User: What chemical problem does this site on the acyl carrier protein from Pseudonocardia pose for a minibinder?

Model: The largely helical surface mixes exposed hydrophobic side chains with acidic ones. A binder has to cover the greasy parts while leaving nearby charges either paired or in water.

User: Here is the target: MTEPETSALVTIIGKSMGYVLALPPLAPTDDFFGAGGDSGRAMQILSELVVRYGPDDSALAERLHEELVLAMFDDGTPEALAVVIGRY

And the starting design, 67 residues long: NEEEEGEEDVSEEDIDQIFYLLRLLKEQGKEEYREEAREIARNAKSYEEFLRELLRLAKRIKAELAA

This is the structural model for those sequences.
Amino acid sequence: MTEPETSALVTIIGKSMGYVLALPPLAPTDDFFGAGGDSGRAMQILSELVVRYGPDDSALAERLHEELVLAMFDDGTPEALAVVIGRY
Amino acid sequence: NEEEEGEEDVSEEDIDQIFYLLRLLKEQGKEEYREEAREIARNAKSYEEFLRELLRLAKRIKAELAA
Repeated sequence: MTEPETSALVTIIGKSMGYVLALPPLAPTDDFFGAGGDSGRAMQILSELVVRYGPDDSALAERLHEELVLAMFDDGTPEALAVVIGRY
Repeated sequence: NEEEEGEEDVSEEDIDQIFYLLRLLKEQGKEEYREEAREIARNAKSYEEFLRELLRLAKRIKAELAA
């Protein structure tokens, strides 16, 4: 009901990305893999995002998870992921 | 023969292979992988099936690049 706005999600995701890399929060346009991220940590972050911010409907949550994986390949930034989540 | 049951998550090494190959194709400007990956997502019955099908796609691409 009181889900965070997209701009708040960008901040949250950046903090998560920074945390797993032992870095300060990533900026909205900082690519996770460019900052030194790896696939295992990427998948961990995406799974947590789906659980916390994804829809309650399981079919939609699975679609979101798939979309986040594809987005991570193309543009693994906090901003890109937040936009995808906002569609659900 | 010994075969693991196929309901396990895609392994860490498998995920690395998927990321490596799909990002390589992005760098080469090969947009076909996006269309195929989207179709896999559309047709998959579950997230685990989606990952398995992505791995198969990545392995096919690797074989094609080696040819």

What does F19W+L54I do to the binder?

Model: It is predicted to weaken binding. Like every structure and outcome here, that comes from computation, with nothing measured in an assay. In binder helix 1, F19 nestles among target F33, S39, M43, M72 and F73; tryptophan reaches A42 but loses F73. In helix 3, position 54 trades faint contact with target V69 and F73 for a brush with L70. Losing touch with F73 may be the cost, though either mutation could be responsible. The starting design remains the running best.

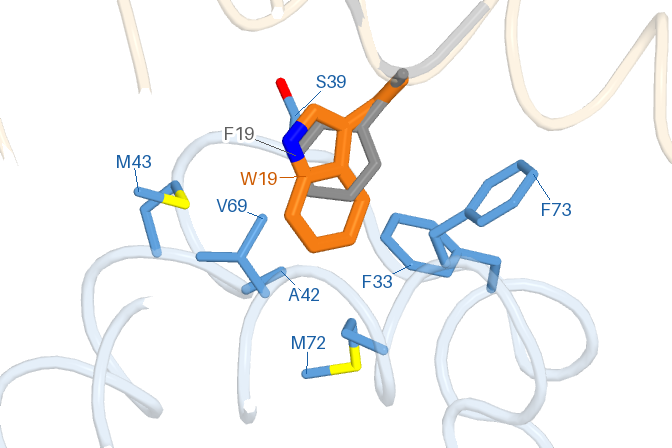
F19W near target F33, A42, M43 and F73, with the old side chain gray, the new one orange and the target's residues blue. Here and below, any dashes link polar atoms that lie close in one sampled model; only those that persist from model to model count as bonds in the text.

User: What about F19H+Y33F?

Model: Predicted affinity is about the same, so the running best stands. Histidine keeps target F33 and F73 and hydrogen-bonds to S39, but gives up M43 and M72. Binder position 33, in helix 2, has no lasting target contact with either ring. Elsewhere, binder R23 leaves target F33, and binder E48 nears the similarly charged target E62. The new hydrogen bond may offset these costs.

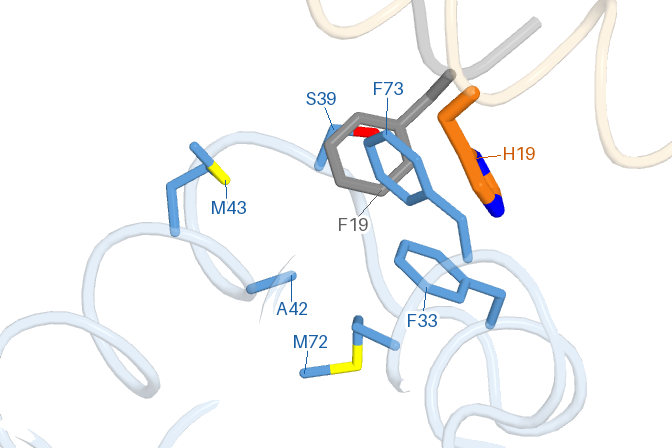
F19H beside target F33, S39, M43 and F73.

User: And D16E+Y33H?

Model: Again, binding is predicted to be essentially unchanged, and neither mutation is kept. Binder D16, in helix 1, hydrogen-bonds to target S39, which the longer glutamate only grazes. Binder position 33 stays off the interface. New contacts elsewhere, including a salt bridge from binder R38 to target D74, bring no net gain.

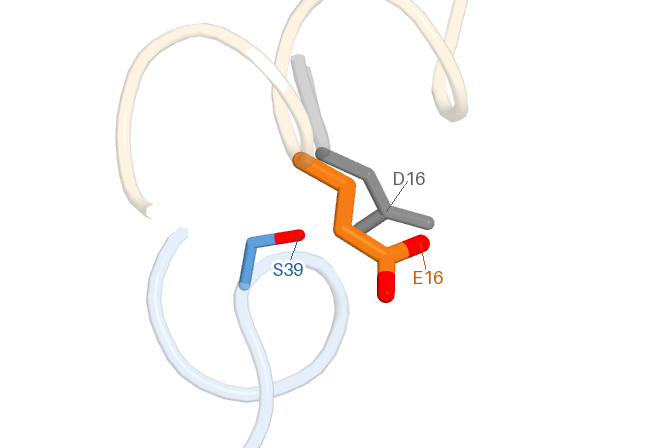
D16E next to target S39.

User: How does K26F+A44S fare?

Model: This mutant is predicted to bind better and becomes the running best. In binder helix 1, K26 lies against target D74 and hydrogen-bonds to its backbone; phenylalanine gives up that bond but covers both F73 and D74. In a binder loop, A44 only skims target R63 and E66, whereas serine hydrogen-bonds to E66. Either gain could outweigh the accompanying losses: binder F19's contact with target M72, and binder R23's bond to the target F73 backbone.

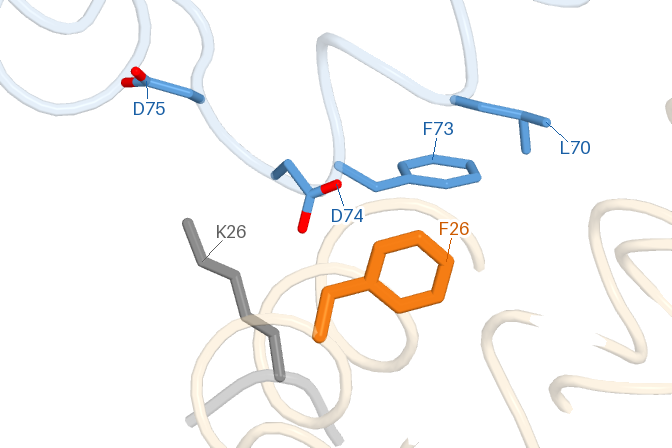
K26F alongside target L70, F73 and D74.

User: What happens with Y47S+L51R?

Model: Predicted affinity is far lower, and the pair is dropped. In binder helix 3, Y47 rests on target H65 and V69, and L51 on M43. The mutant cannot be placed reliably, so its contacts are unknown. Shrinking a ring and bringing a charge beside methionine would both plausibly spoil hydrophobic packing.

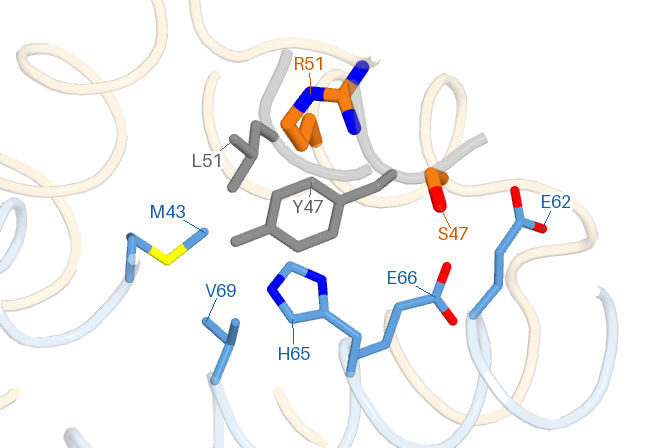
Y47S and L51R with target M43, H65 and V69.

User: And S46N+F50L?

Model: That pair is predicted to impair binding severely and is also dropped. Binder S46, in a loop, only brushes target E62 and E66, while F50 in helix 3 spans E66, V69 and L70. No dependable arrangement emerges for this mutant. Leucine may be too small to replace the ring, but the asparagine could also contribute.

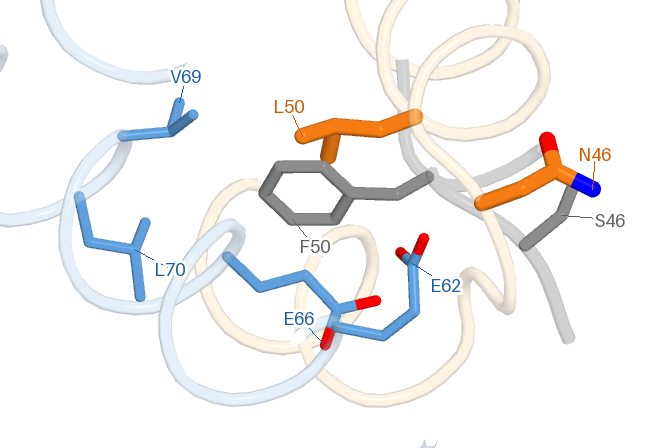
F50L and S46N near target E62, E66, V69 and L70.

User: What does L22R do?

Model: The mutant is expected to be a much weaker binder, so leucine stays. In binder helix 1, L22 leans on target F73. Arginine still touches that ring, and adds a salt bridge to target D31 and hydrogen bonds to the M72 and F73 backbone. Neighbours shift too: binder L25 gains target F73, while binder R23 and L54 lose it. The contacts alone don't explain so large a drop; partly burying a charge in a hydrophobic spot may cost more than the new bonds repay.

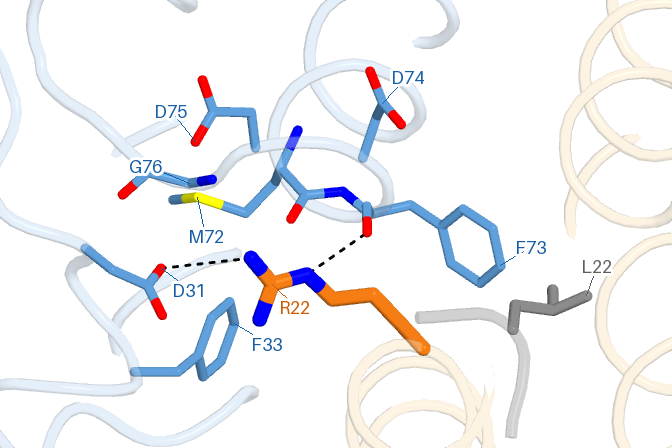
L22R among target D31, M72 and F73.

User: What about Y47F?

Model: It is predicted to improve binding and joins the running best. The binder's tyrosine contacts target H65 and V69; phenylalanine keeps both and adds M43 and E66. Without the hydroxyl, the ring probably settles more easily against methionine and the nonpolar stem of glutamate.

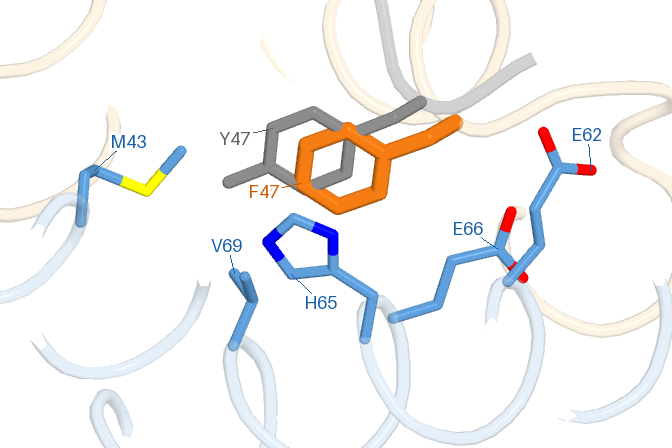
Y47F with target M43, H65, E66 and V69.

User: How about A37L+L51Y?

Model: This mutant is predicted to bind far worse and is set aside. In binder helix 2, leucine at 37 turns a faint touch on target L70 into firm contact. Tyrosine at binder position 51 keeps target M43 and adds V69. Those gains don't account for the outcome, though either larger side chain might crowd the interface or the binder's own core.

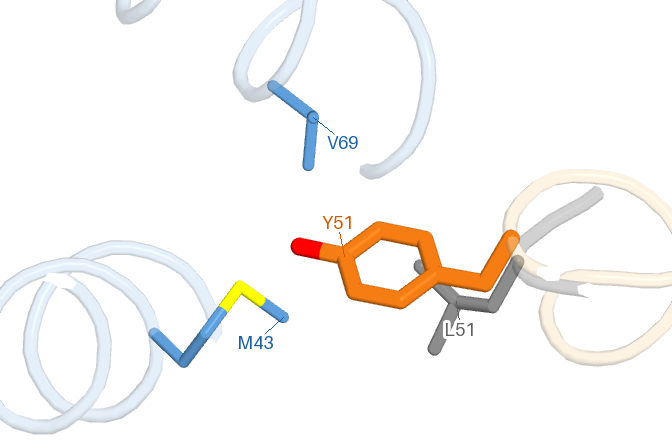
L51Y beside target M43 and V69.

User: And A41Y?

Model: Predicted affinity is lower, so alanine stays. Binder A41, in helix 2, hydrogen-bonds through its backbone to target R63. Tyrosine preserves that bond, lies against target R63, E66, E67 and L70, and hydrogen-bonds to Y88. The added contacts don't explain the decline, but a bulky ring could be screening charged groups from water.

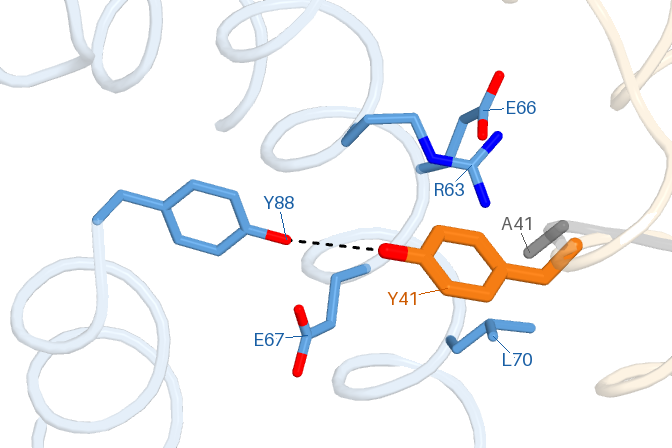
A41Y amid target R63, E66, E67, L70 and Y88.

User: What comes of L22F+R38Q?

Model: Together they are predicted to strengthen binding, and both enter the running best. Binder position 22 still meets target F73, now ring against ring. In helix 2, binder R38 skims target E67 and L70, and glutamine skims only L70. Aromatic packing is a plausible source of the gain, but this mutant cannot separate the two mutations.

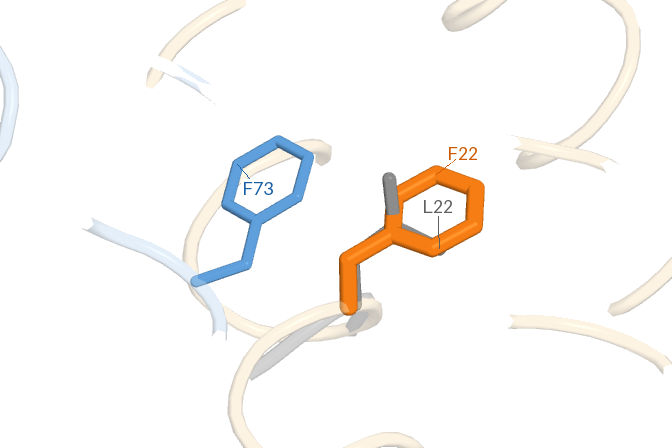
L22F next to target F73.

User: What about F26K+Q38R?

Model: The pair is predicted to weaken binding, leaving the running best as it is. Lysine at binder position 26 regains the hydrogen bond to the target D74 backbone but loses F73. Arginine at 38 presses against target L70 and forms a salt bridge with D74, and binder R23 bonds to the target M72 backbone. These polar gains apparently fail to make up for the lost ring contact.

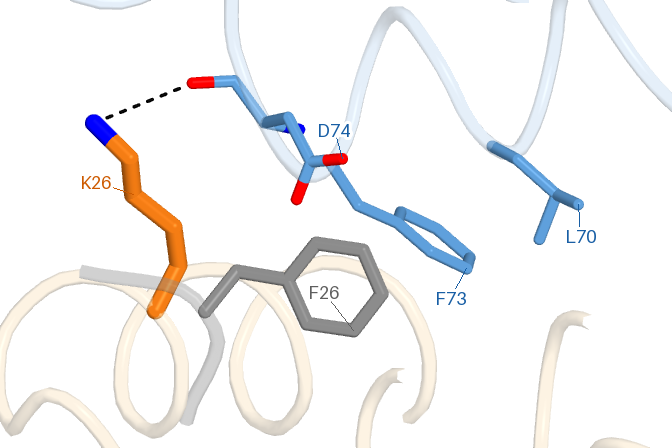
F26K near target L70, F73 and D74.

User: And F26K alone?

Model: It too is predicted to bind worse, so F26 stays. The lysine touches target D74 but not F73, and new contacts from binder F19 and R23 to target M72 don't rescue it. This isolates position 26: phenylalanine is favored over lysine, probably because it helps cover target F73.

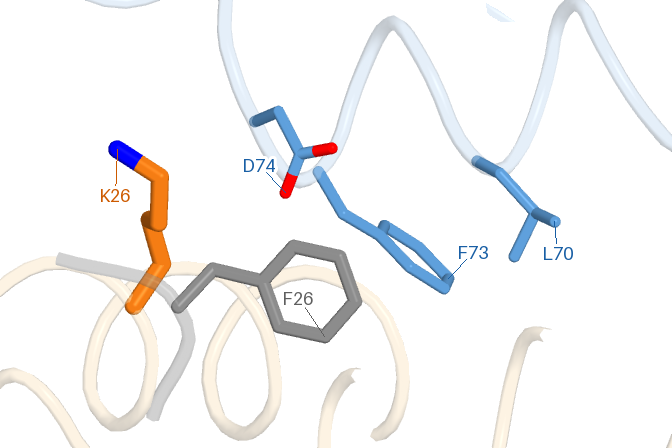
F26K with target L70, F73 and D74.

User: How does F19Y+F47K fare?

Model: Predicted affinity is much lower, and neither mutation is kept. Binder F19 contacts target F33, S39, M43 and F73, while binder F47 covers M43, H65, E66 and V69. The mutant has no trustworthy bound structure. Adding a hydroxyl to one ring and swapping the other for a charge could disrupt both patches, though their shares are unknown.

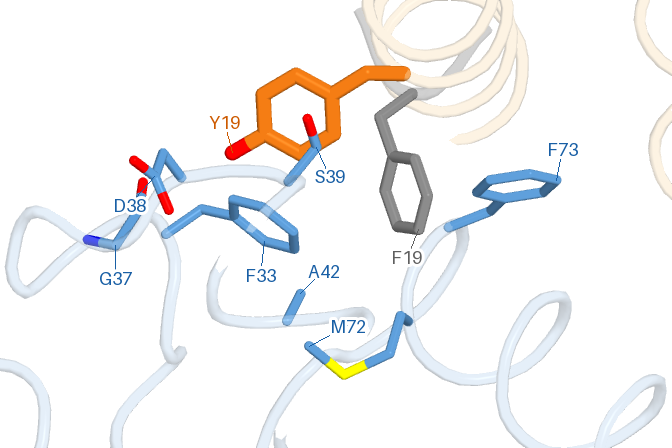
F19Y, laid onto the earlier design's pose, near target F33, S39, M72 and F73.

User: What does D16E do by itself?

Model: It is predicted to leave binding about where it was, and aspartate stays. The binder's hydrogen bond to target S39 again fades to a light touch, suggesting that this bond contributes little.

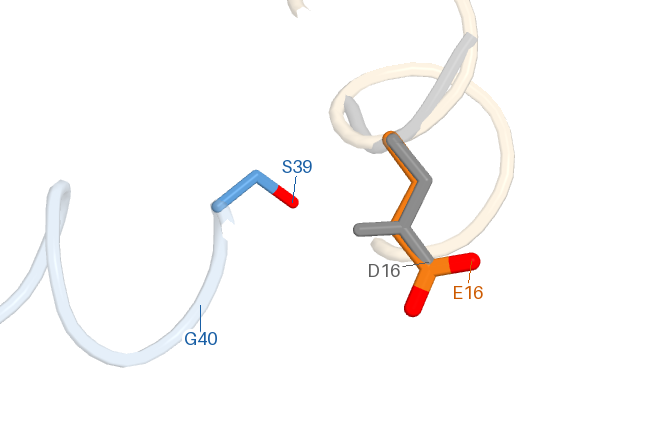
D16E beside target S39 and G40.

User: And I15Q+A41E?

Model: This mutant is expected to be a weaker binder and is not adopted. In binder helix 1, I15 contacts target S39 and M43; glutamine keeps only M43. Glutamate at binder position 41 retains the backbone bond to target R63 and touches L70, but sits close to the acidic E66 and E67. Repulsion, poorer packing or both may outweigh new hydrogen bonds from binder D16's backbone to target S39 and from binder S44 to target R63.

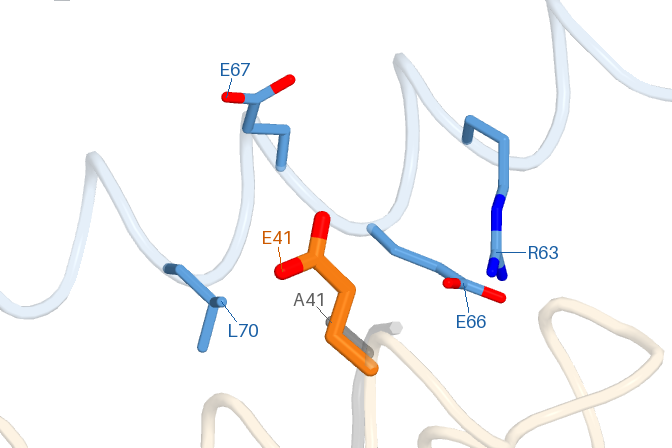
A41E among target R63, E66, E67 and L70.

User: Which design is best overall?

Model: The one carrying L22F+K26F+R38Q+A44S+Y47F, which is predicted to bind far better than the start, with a confidently modelled interface.

Its sequence is: NEEEEGEEDVSEEDIDQIFYLFRLLFEQGKEEYREEAQEIARNSKSFEEFLRELLRLAKRIKAELAA

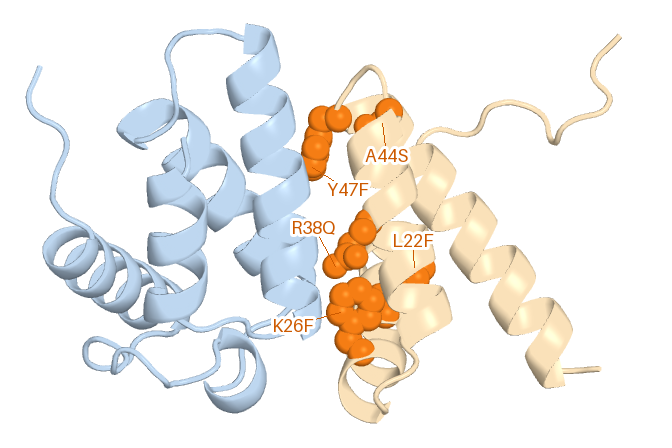
The final complex, with the target pale blue, the binder pale orange and the side chains that differ from the start as orange spheres.

User: So what does this target want from a binder?

Model: The predictions favor hydrophobic, largely aromatic cover. Binder I18, F19, F22, F26 and L54 gather around target F73, with F19 also reaching F33 and M43. Binder F47 and F50 cover the helix bearing target E66 and V69, while I15 and L51 meet M43. The clearest cases are phenylalanine over lysine at 26 and over tyrosine at 47.

Polar contacts complete the modelled interface: binder R23 and R34 pair with target D31 and D74, binder S44 bonds to target E66, and the backbones of binder A41 and S44 bond to target R63. Binder position 16 accepts either acid, and 33 appears tolerant.

The predictions argue against arginine at binder position 22 and a bulky ring at 41. Less certainly, since these mutations come in pairs, they disfavor an acid at 41, tryptophan or tyrosine at 19, serine or lysine at 47, leucine at 50, and arginine or tyrosine at 51. They favor close nonpolar fit over simply adding salt bridges and hydrogen bonds.